Reading mutations in a nanobody against a Deinococcus protein

The target is a nuclear transport factor 2 family protein from Deinococcus, or possibly one domain of it: MDPRETLELYYQYANSGQWMKWCDLFADDMVMDEQLAGHIEGGATLREMMQGGLGGYTEFQNQPRTLFVSGNEGAVVSHITGKTHLGEEIQCGVMNYFRFNDEGKIVYLANFHDSVPFKPLFDPNNKPAQSPAE

The starting nanobody, numbered sequentially rather than by an antibody scheme: QVQLVESGGGLVQPGRSLRLSCAASGYTLSDAYVAWYRQAPGKQRELVASIDSDGSTDYADSVKGRFTISRDNGKNTVYLQMNSLKPEDTAVYYCNVIFFGYWGQGTQVTVSS

Here is the predicted structure of the unmutated complex.
């Protein structure tokens, strides 16, 4: 699978809430520097964290606006829109950097964005996912 | 397995201090957006303090100037320093990372004479 196809599926699975398939796009030895969740090592850890999906949202979209692929690297400028369980809206531009292995799986991801638009997710009544979903 | 464990609570007299710890295993807290929450008996859980990936902090009005959230390089731990404790601070305290899917057991803080 080439890197462009991987990135297309990345957003397709995220935008359809298919988080386990989204996790399958990452290599077992993946590393992620996620702007809010921090540093994550390993596909098994990522899968455990994502078992409940994005539990703070009742609506979530991450729309790619501009996509670049060069060799085993990619970059995407995207825009997140969402809504919390308390009805508060979230909007933020995001810059994403990717590296791929020879199979087209993601070995490294970093994203960069403003944290302030995401403050509504911190409301304790807007619960993060509780236990991992089965 | 990924876990967050709160510790450092106890029974203290008003005006004293406690330091709570939020320790992670299975991933690194050092760049994560981490928040402390508390829940008093019969009340809803409330946000107390947060620390962003760049070290920026935010506090509930009821604790500003008394509580300090901080991060320890290399110990994979976030702290809540609680000074000038009041009976109103009595609660179970929880830490969490945004998007991380569970609450821990928390740590009990009781402030009474």
């Amino acid at each position: 699978m080439d890197p462009r196809e991987t990135l297309e599926l990345y957003y397709q699975y995220a935008n359809s809430g298919q988080w386990m398939k989204w996790c399958d796009l990452f290599a077992d030895d993946m590393v992620m520097d996620e702007q809010l969740a921090g540093h994550i090592e390993g596909g098994a850890t990522l899968r455990e964290m994502m078992q409940g999906g994005l539990g703070g949202y009742t609506e979530f979209q991450n729309q790619p606006r501009t996509l670049f692929v060069s060799g085993n690297e990619g970059a995407v400028v995207s825009h997140i829109t969402g809504k919390t369980h308390l009805g508060e809206e979230i909007q933020c531009g995001v810059m994403n950097y990717f590296r791929f292995n020879d199979e087209g799986k993601i070995v490294y991801l970093a994203n960069f964005h403003d944290s302030v638009p995401f403050k509504p997710l911190f409301d304790p009544n807007n619960k993060p996912a509780q236990s991992p979903a089965e | 397995q990924v876990q967050l464990v709160e510790s450092g609570g106890g029974l203290v007299q008003p005006g004293r201090s406690l330091r709570l710890s939020c320790a992670a295993s299975g991933y690194t807290l050092s760049d994560a957006y981490v928040a402390w929450y508390r829940q008093a008996p019969g009340k809803q859980r409330e946000l107390v303090a947060s620390i962003d990936s760049d070290g920026s902090t935010d506090y509930a009005d009821s604790v500003k100037g008394r509580f300090t959230i901080s991060r320890d390089n290399g110990k994979n731990t976030v702290y809540l320093q609680m000074n000038s404790l009041k009976p109103e601070d009595t609660a179970v305290y929880y830490c969490n990372v945004i998007f991380f899917g569970y609450w821990g057991q928390g740590t009990q803080v009781t402030v009474s004479s």

Every structure and binding outcome here is a prediction, with no affinity measurement behind it.

What does Y27E do to the starting design, whose CDR1 residue Tyr27 only grazes the target's Ala37 and His39? It is predicted to impair binding, and the complex can no longer be modelled reliably. Such light contacts hardly explain this, though the aromatic ring may support the loop itself. Tyr27 stays.

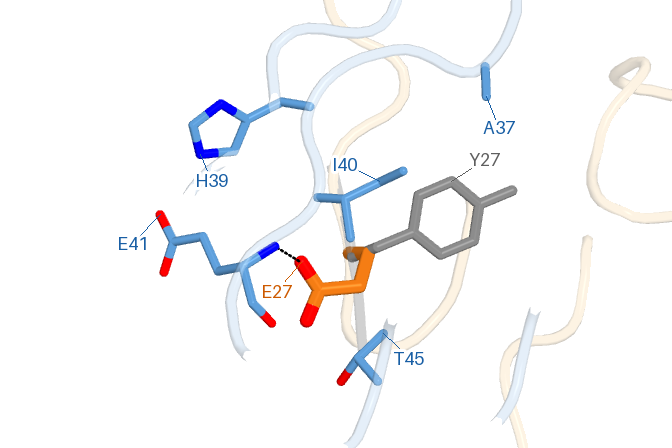
Y27E near the target's Ala37, His39 and Thr45, with the old side chain gray, the new one orange and target residues blue. Throughout, dashed lines are the polar contacts of just the one model drawn; some don't hold up in repeat predictions, and the text doesn't count them.

Is there room for A32L, where the small CDR1 residue Ala32 rests against the target's Ala37? The larger side chain is predicted to impair binding, and the nanobody's placement becomes uncertain. Leucine probably crowds this target loop, so alanine remains.

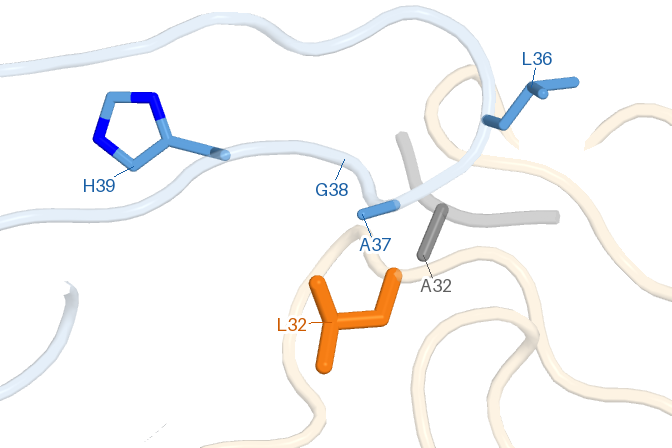
A32L beside the target's Leu36, Ala37 and Gly38.

What about Y27F/F100L, which removes the hydroxyl from Tyr27 and replaces the CDR3 ring lying against the target's Met49? Together they are predicted to improve binding greatly, and this becomes the working design. Phe27 brushes the target's Thr45. The backbones of Leu100 and Val97 hydrogen-bond to target Lys127, which Asn96 also touches. The binder's Ile98 gains Ala37, while its Thr28 loses His39. CDR3 may be settling better against Lys127, but neither mutation can take the credit alone.

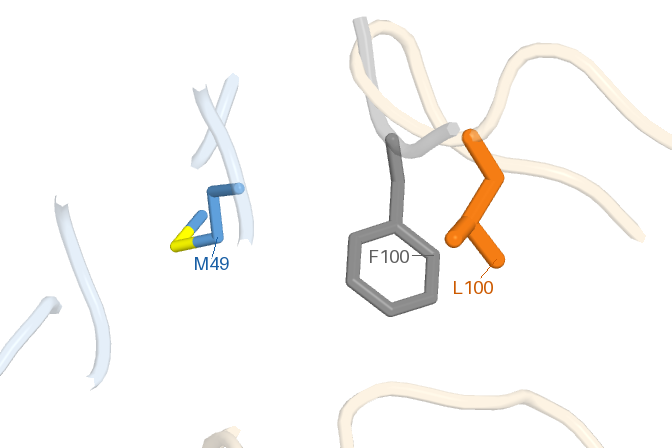
F100L with the target's Met49.

Next, how does A32E/Y33I fare? In CDR1, Ala32 now skims target residues Leu36 to Gly38, while Tyr33 shares a backbone hydrogen bond with Leu36 and leans on Leu36, Ser115 and Phe122. The pair is predicted to impair binding severely and is dropped. No dependable arrangement emerges. A longer, charged residue at 32 could be the trouble, though this design cannot separate the two mutations.

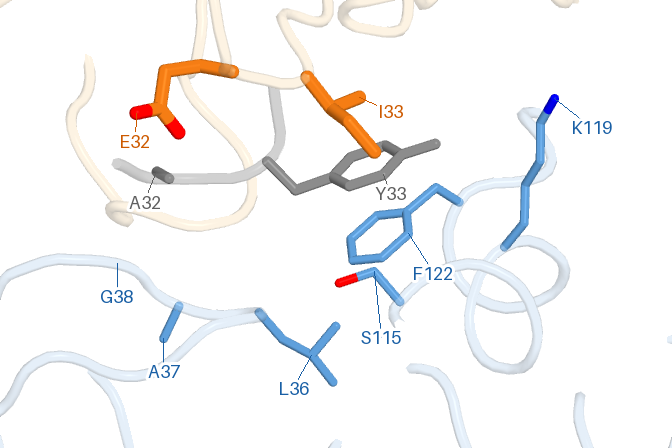
A32E/Y33I with the target's Leu36, Ala37, Ser115 and Phe122.

Can CDR2 take D52R, given that Asp52 hydrogen-bonds to the target's Ser115? A large impairment of binding is predicted, with no trustworthy model of the complex. Arginine likely forfeits that bond and brings a long, positive side chain toward the target's Lys119. Asp52 is retained.

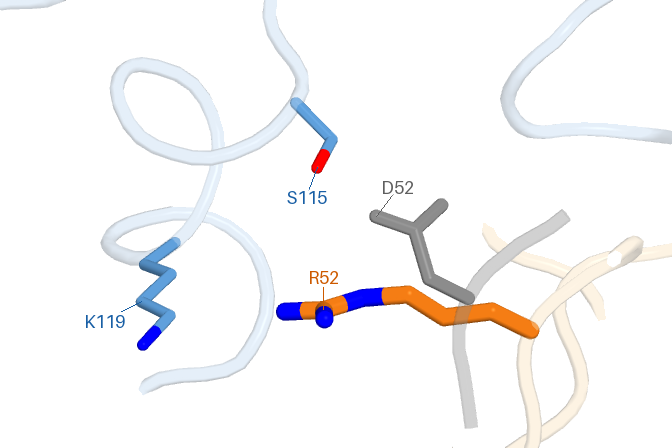
D52R near the target's Ser115 and Lys119.

What happens with S30R, where CDR1's Ser30 bonds backbone to backbone with His39 on a target strand? This mutation is predicted to improve binding and joins the working design. Arg30 keeps that bond, adds another and lies against His39, and the binder's Thr28 regains its contact there. The long side chain seems to reinforce an existing backbone pairing.

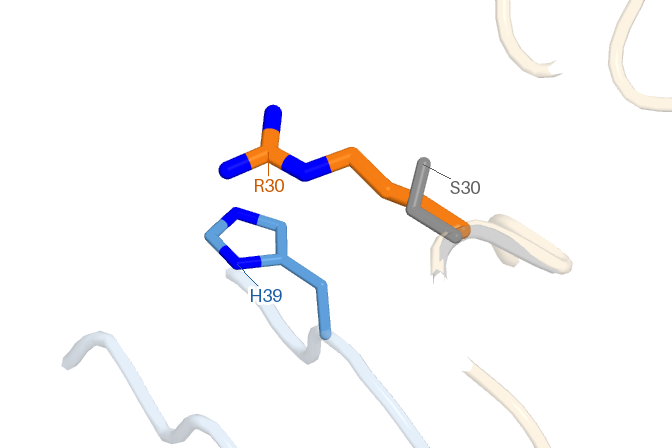
S30R beside the target's His39.

How about T28H/L100Y, changing both the threonine against the target's His39 and the leucine whose backbone bonds to its Lys127? These are predicted to impair binding sharply, so neither is adopted. His28 touches His39 and reaches target Glu41, but Tyr100 finds no lasting partner, and the binder's Asn96, Val97 and Trp103 all lose Lys127. An aromatic ring at 100 may unsettle CDR3, which would fit the gain when Phe100 was replaced, though both comparisons involve a second mutation.

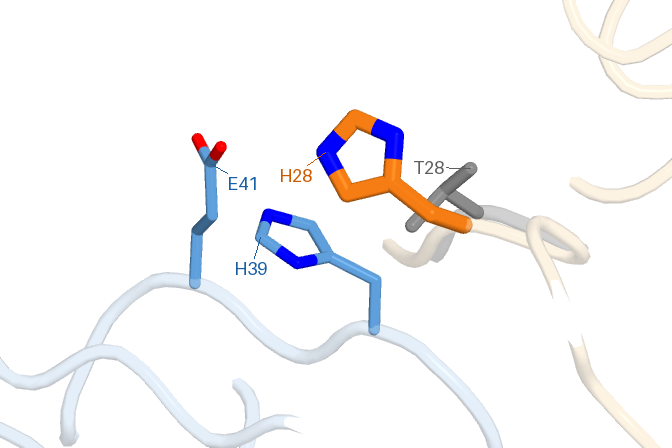
T28H with the target's His39 and Glu41.

Would two histidines fit, as in A32H/S53H? Ala32 lightly meets target residues 36 to 38, and CDR2's Ser53 hydrogen-bonds to target Gln35. The double mutation is predicted to impair binding heavily and is set aside. Its position on the target is unresolved. Crowding at 32 would agree with the leucine and glutamate designs, but losing Ser53 may contribute too.

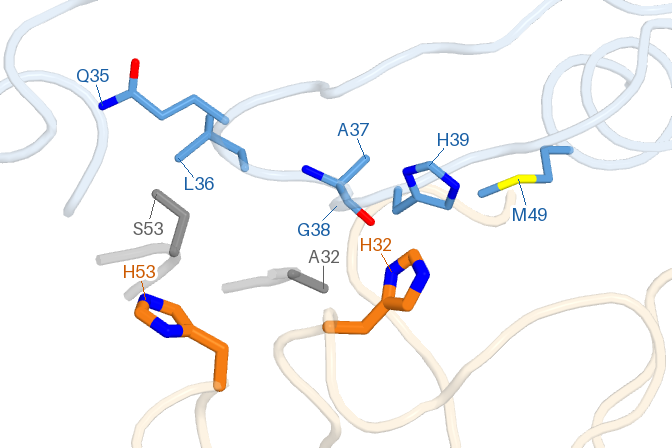
A32H/S53H with the target's Gln35, Leu36 and Ala37.

What does G101M bring to CDR3, where Gly101 makes only glancing contact with the target's Pro128 and Gln130? Binding is predicted to improve, and Met101 enters the working design. It nestles against target Gly55, Gly56, Lys127 and Pro128. The binder's Tyr102 now meets Pro128, and its Trp103 hydrogen-bonds to that proline's backbone. The flexible, nonpolar methionine apparently fills a gap between two target loops.

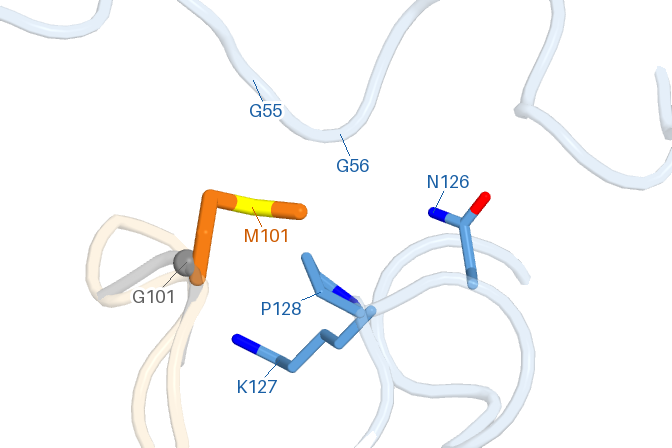
G101M with the target's Gly55, Gly56, Lys127 and Pro128.

And if R30G removes the side chain from the residue that both touches the target's His39 and pairs with its backbone? That is predicted to impair binding, so arginine stays. Gly30 has no persistent contact, and Thr28 also loses His39. The binder's Ala32 settles against Ala37 and its Asp31 leaves the like-charged target Asp33, without compensating. Since serine and arginine both hold the backbone bond, glycine's flexibility may be loosening CDR1.

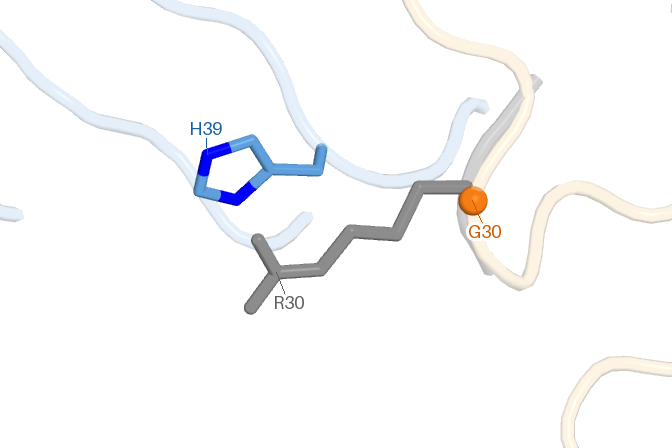
R30G beside the target's His39.

Does Y102K matter, when CDR3's Tyr102 rests on the target's Pro128? It is predicted to leave binding essentially unchanged, and the working design keeps tyrosine. Lys102 makes no stable contact, and the binder's Asp31 again parts from target Asp33. The ring's contact appears dispensable, unless relief of that repulsion masks its loss.

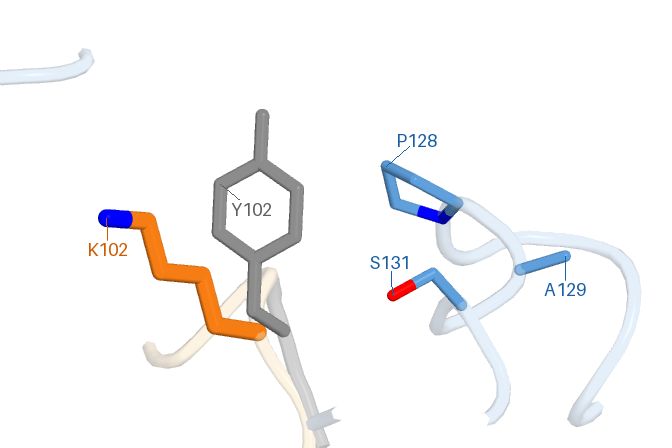
Y102K near the target's Pro128, Ala129 and Ser131.

What of T28N, another mutation of the CDR1 threonine against the target's His39? Predicted binding hardly moves, and Thr28 remains. Asn28 only skims His39, which suggests that close contact from this position adds little.

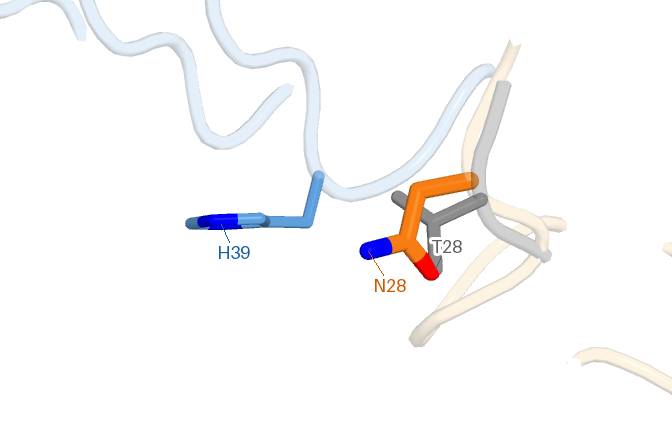
T28N beside the target's His39.

How does the nanobody respond to F27Y/M101V? Phe27 brushes the target's Thr45, while Met101 spans its Gly55, Gly56, Lys127 and Pro128. The combination is predicted to impair binding greatly and is not kept. Tyr27 gains a hydrogen bond to the backbone of Ala37 and touches target Met49, but Val101 reaches only Pro128, and the binder's Trp103 loses its bond there. Valine is plausibly too short to bridge the loops, although the restored hydroxyl may share the blame.

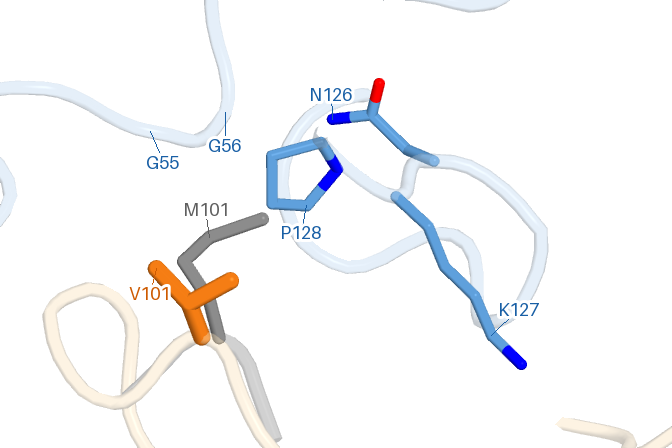
M101V with the target's Gly55, Gly56, Lys127 and Pro128.

What follows from G26T/S53G, with CDR1's Gly26 just grazing the target's Thr45 and Ser53 bonded to its Gln35? The pair is predicted to impair binding, so the working design stands. Thr26 still grazes Thr45, whereas Gly53 holds nothing steadily. The binder's Tyr33 and Asp52 both lose Ser115, and Met101 loses Gly56. A looser CDR2 is a reasonable explanation, though Thr26 cannot be cleared.

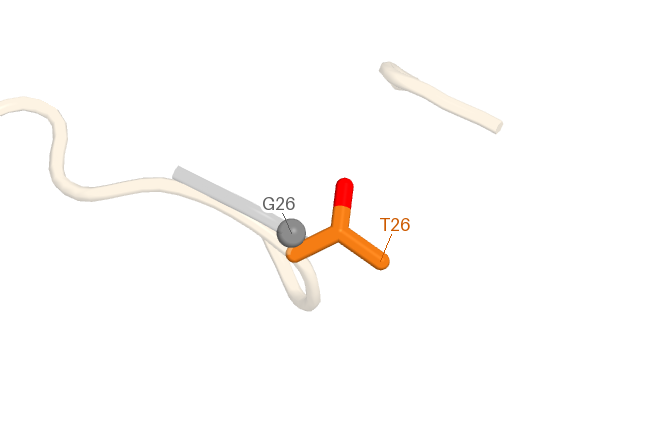
G26T, with no target residue close enough to be drawn.

What does Y33I do alone, replacing the tyrosine that pairs with the backbone of target Leu36 and touches Leu36, Ser115 and Phe122? Little change in binding is predicted, and Tyr33 stays. Ile33 preserves the backbone bond and both hydrophobic contacts, though it loses Ser115 and the binder's Ser53 lets go of Gln35. A hydrophobic side chain seems sufficient here. That points to A32E as the likelier problem in the earlier pair, although the background has since changed.

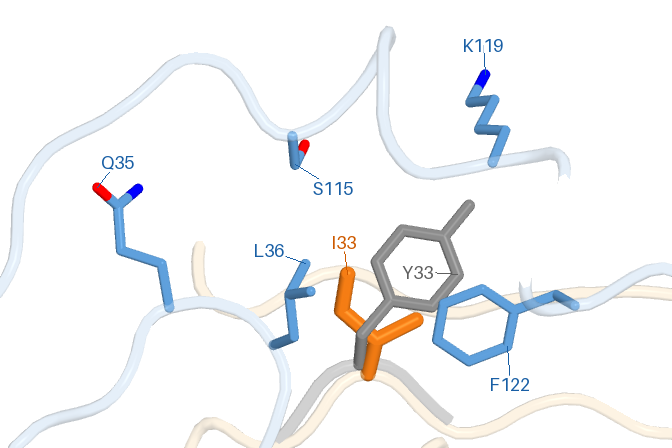
Y33I with the target's Leu36, Ser115 and Phe122.

Where does R30P/Y102Q lead, given Arg30's backbone pairing and contact with target His39, and Tyr102's contact with target Pro128? It is predicted to impair binding drastically and is discarded. The complex cannot be placed with any certainty. Proline lacks the backbone NH that the pairing may need, and position 102 tolerated lysine, so Pro30 is the stronger suspect.

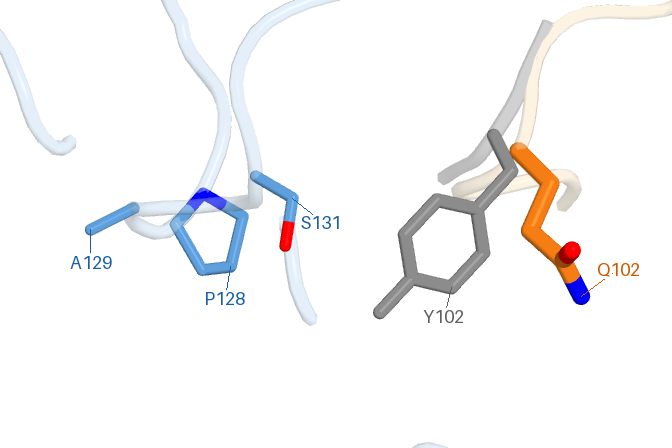
Y102Q near the target's Pro128, Ala129 and Ser131.

The best design overall carries Y27F/S30R/F100L/G101M. It has a confidently modelled interface and is predicted to bind far better than the starting nanobody: QVQLVESGGGLVQPGRSLRLSCAASGFTLRDAYVAWYRQAPGKQRELVASIDSDGSTDYADSVKGRFTISRDNGKNTVYLQMNSLKPEDTAVYYCNVIFLMYWGQGTQVTVSS

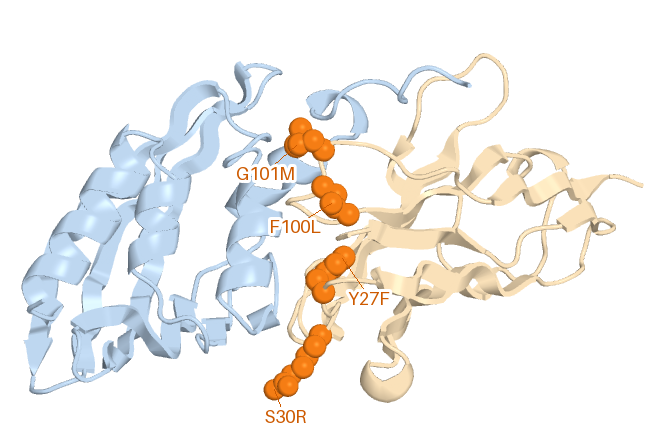
The whole final complex, with the target pale blue, the binder pale orange and side chains that differ from the start as orange spheres.

So what does this target want? The predictions favor a CDR1 that pairs with the target's backbone at His39 and Leu36, with arginine at 30, a small alanine at 32 and a hydrophobic residue at 33. They favor a CDR3 that bonds to Lys127 through its backbone, with long, nonpolar methionine at 101 reaching Gly55, Gly56 and Pro128. Leucine at 100 and phenylalanine at 27 are favored as a pair. In CDR2, Asp52 is worth keeping for its bond to Ser115, and perhaps Ser53 too.

Other modelled contacts are never tested by mutation: the binder's Ile98 against Leu36, Leu121 and Phe122, its Phe99 against Met49, and its Asp58 in a salt bridge with Lys119. Positions 28 and 102 appear to allow some variation. The predictions argue against glutamate at 27, glycine at 30, bulk at 32 and arginine at 52, and, less certainly because they come in pairs, against proline at 30, an aromatic ring at 100 and valine at 101.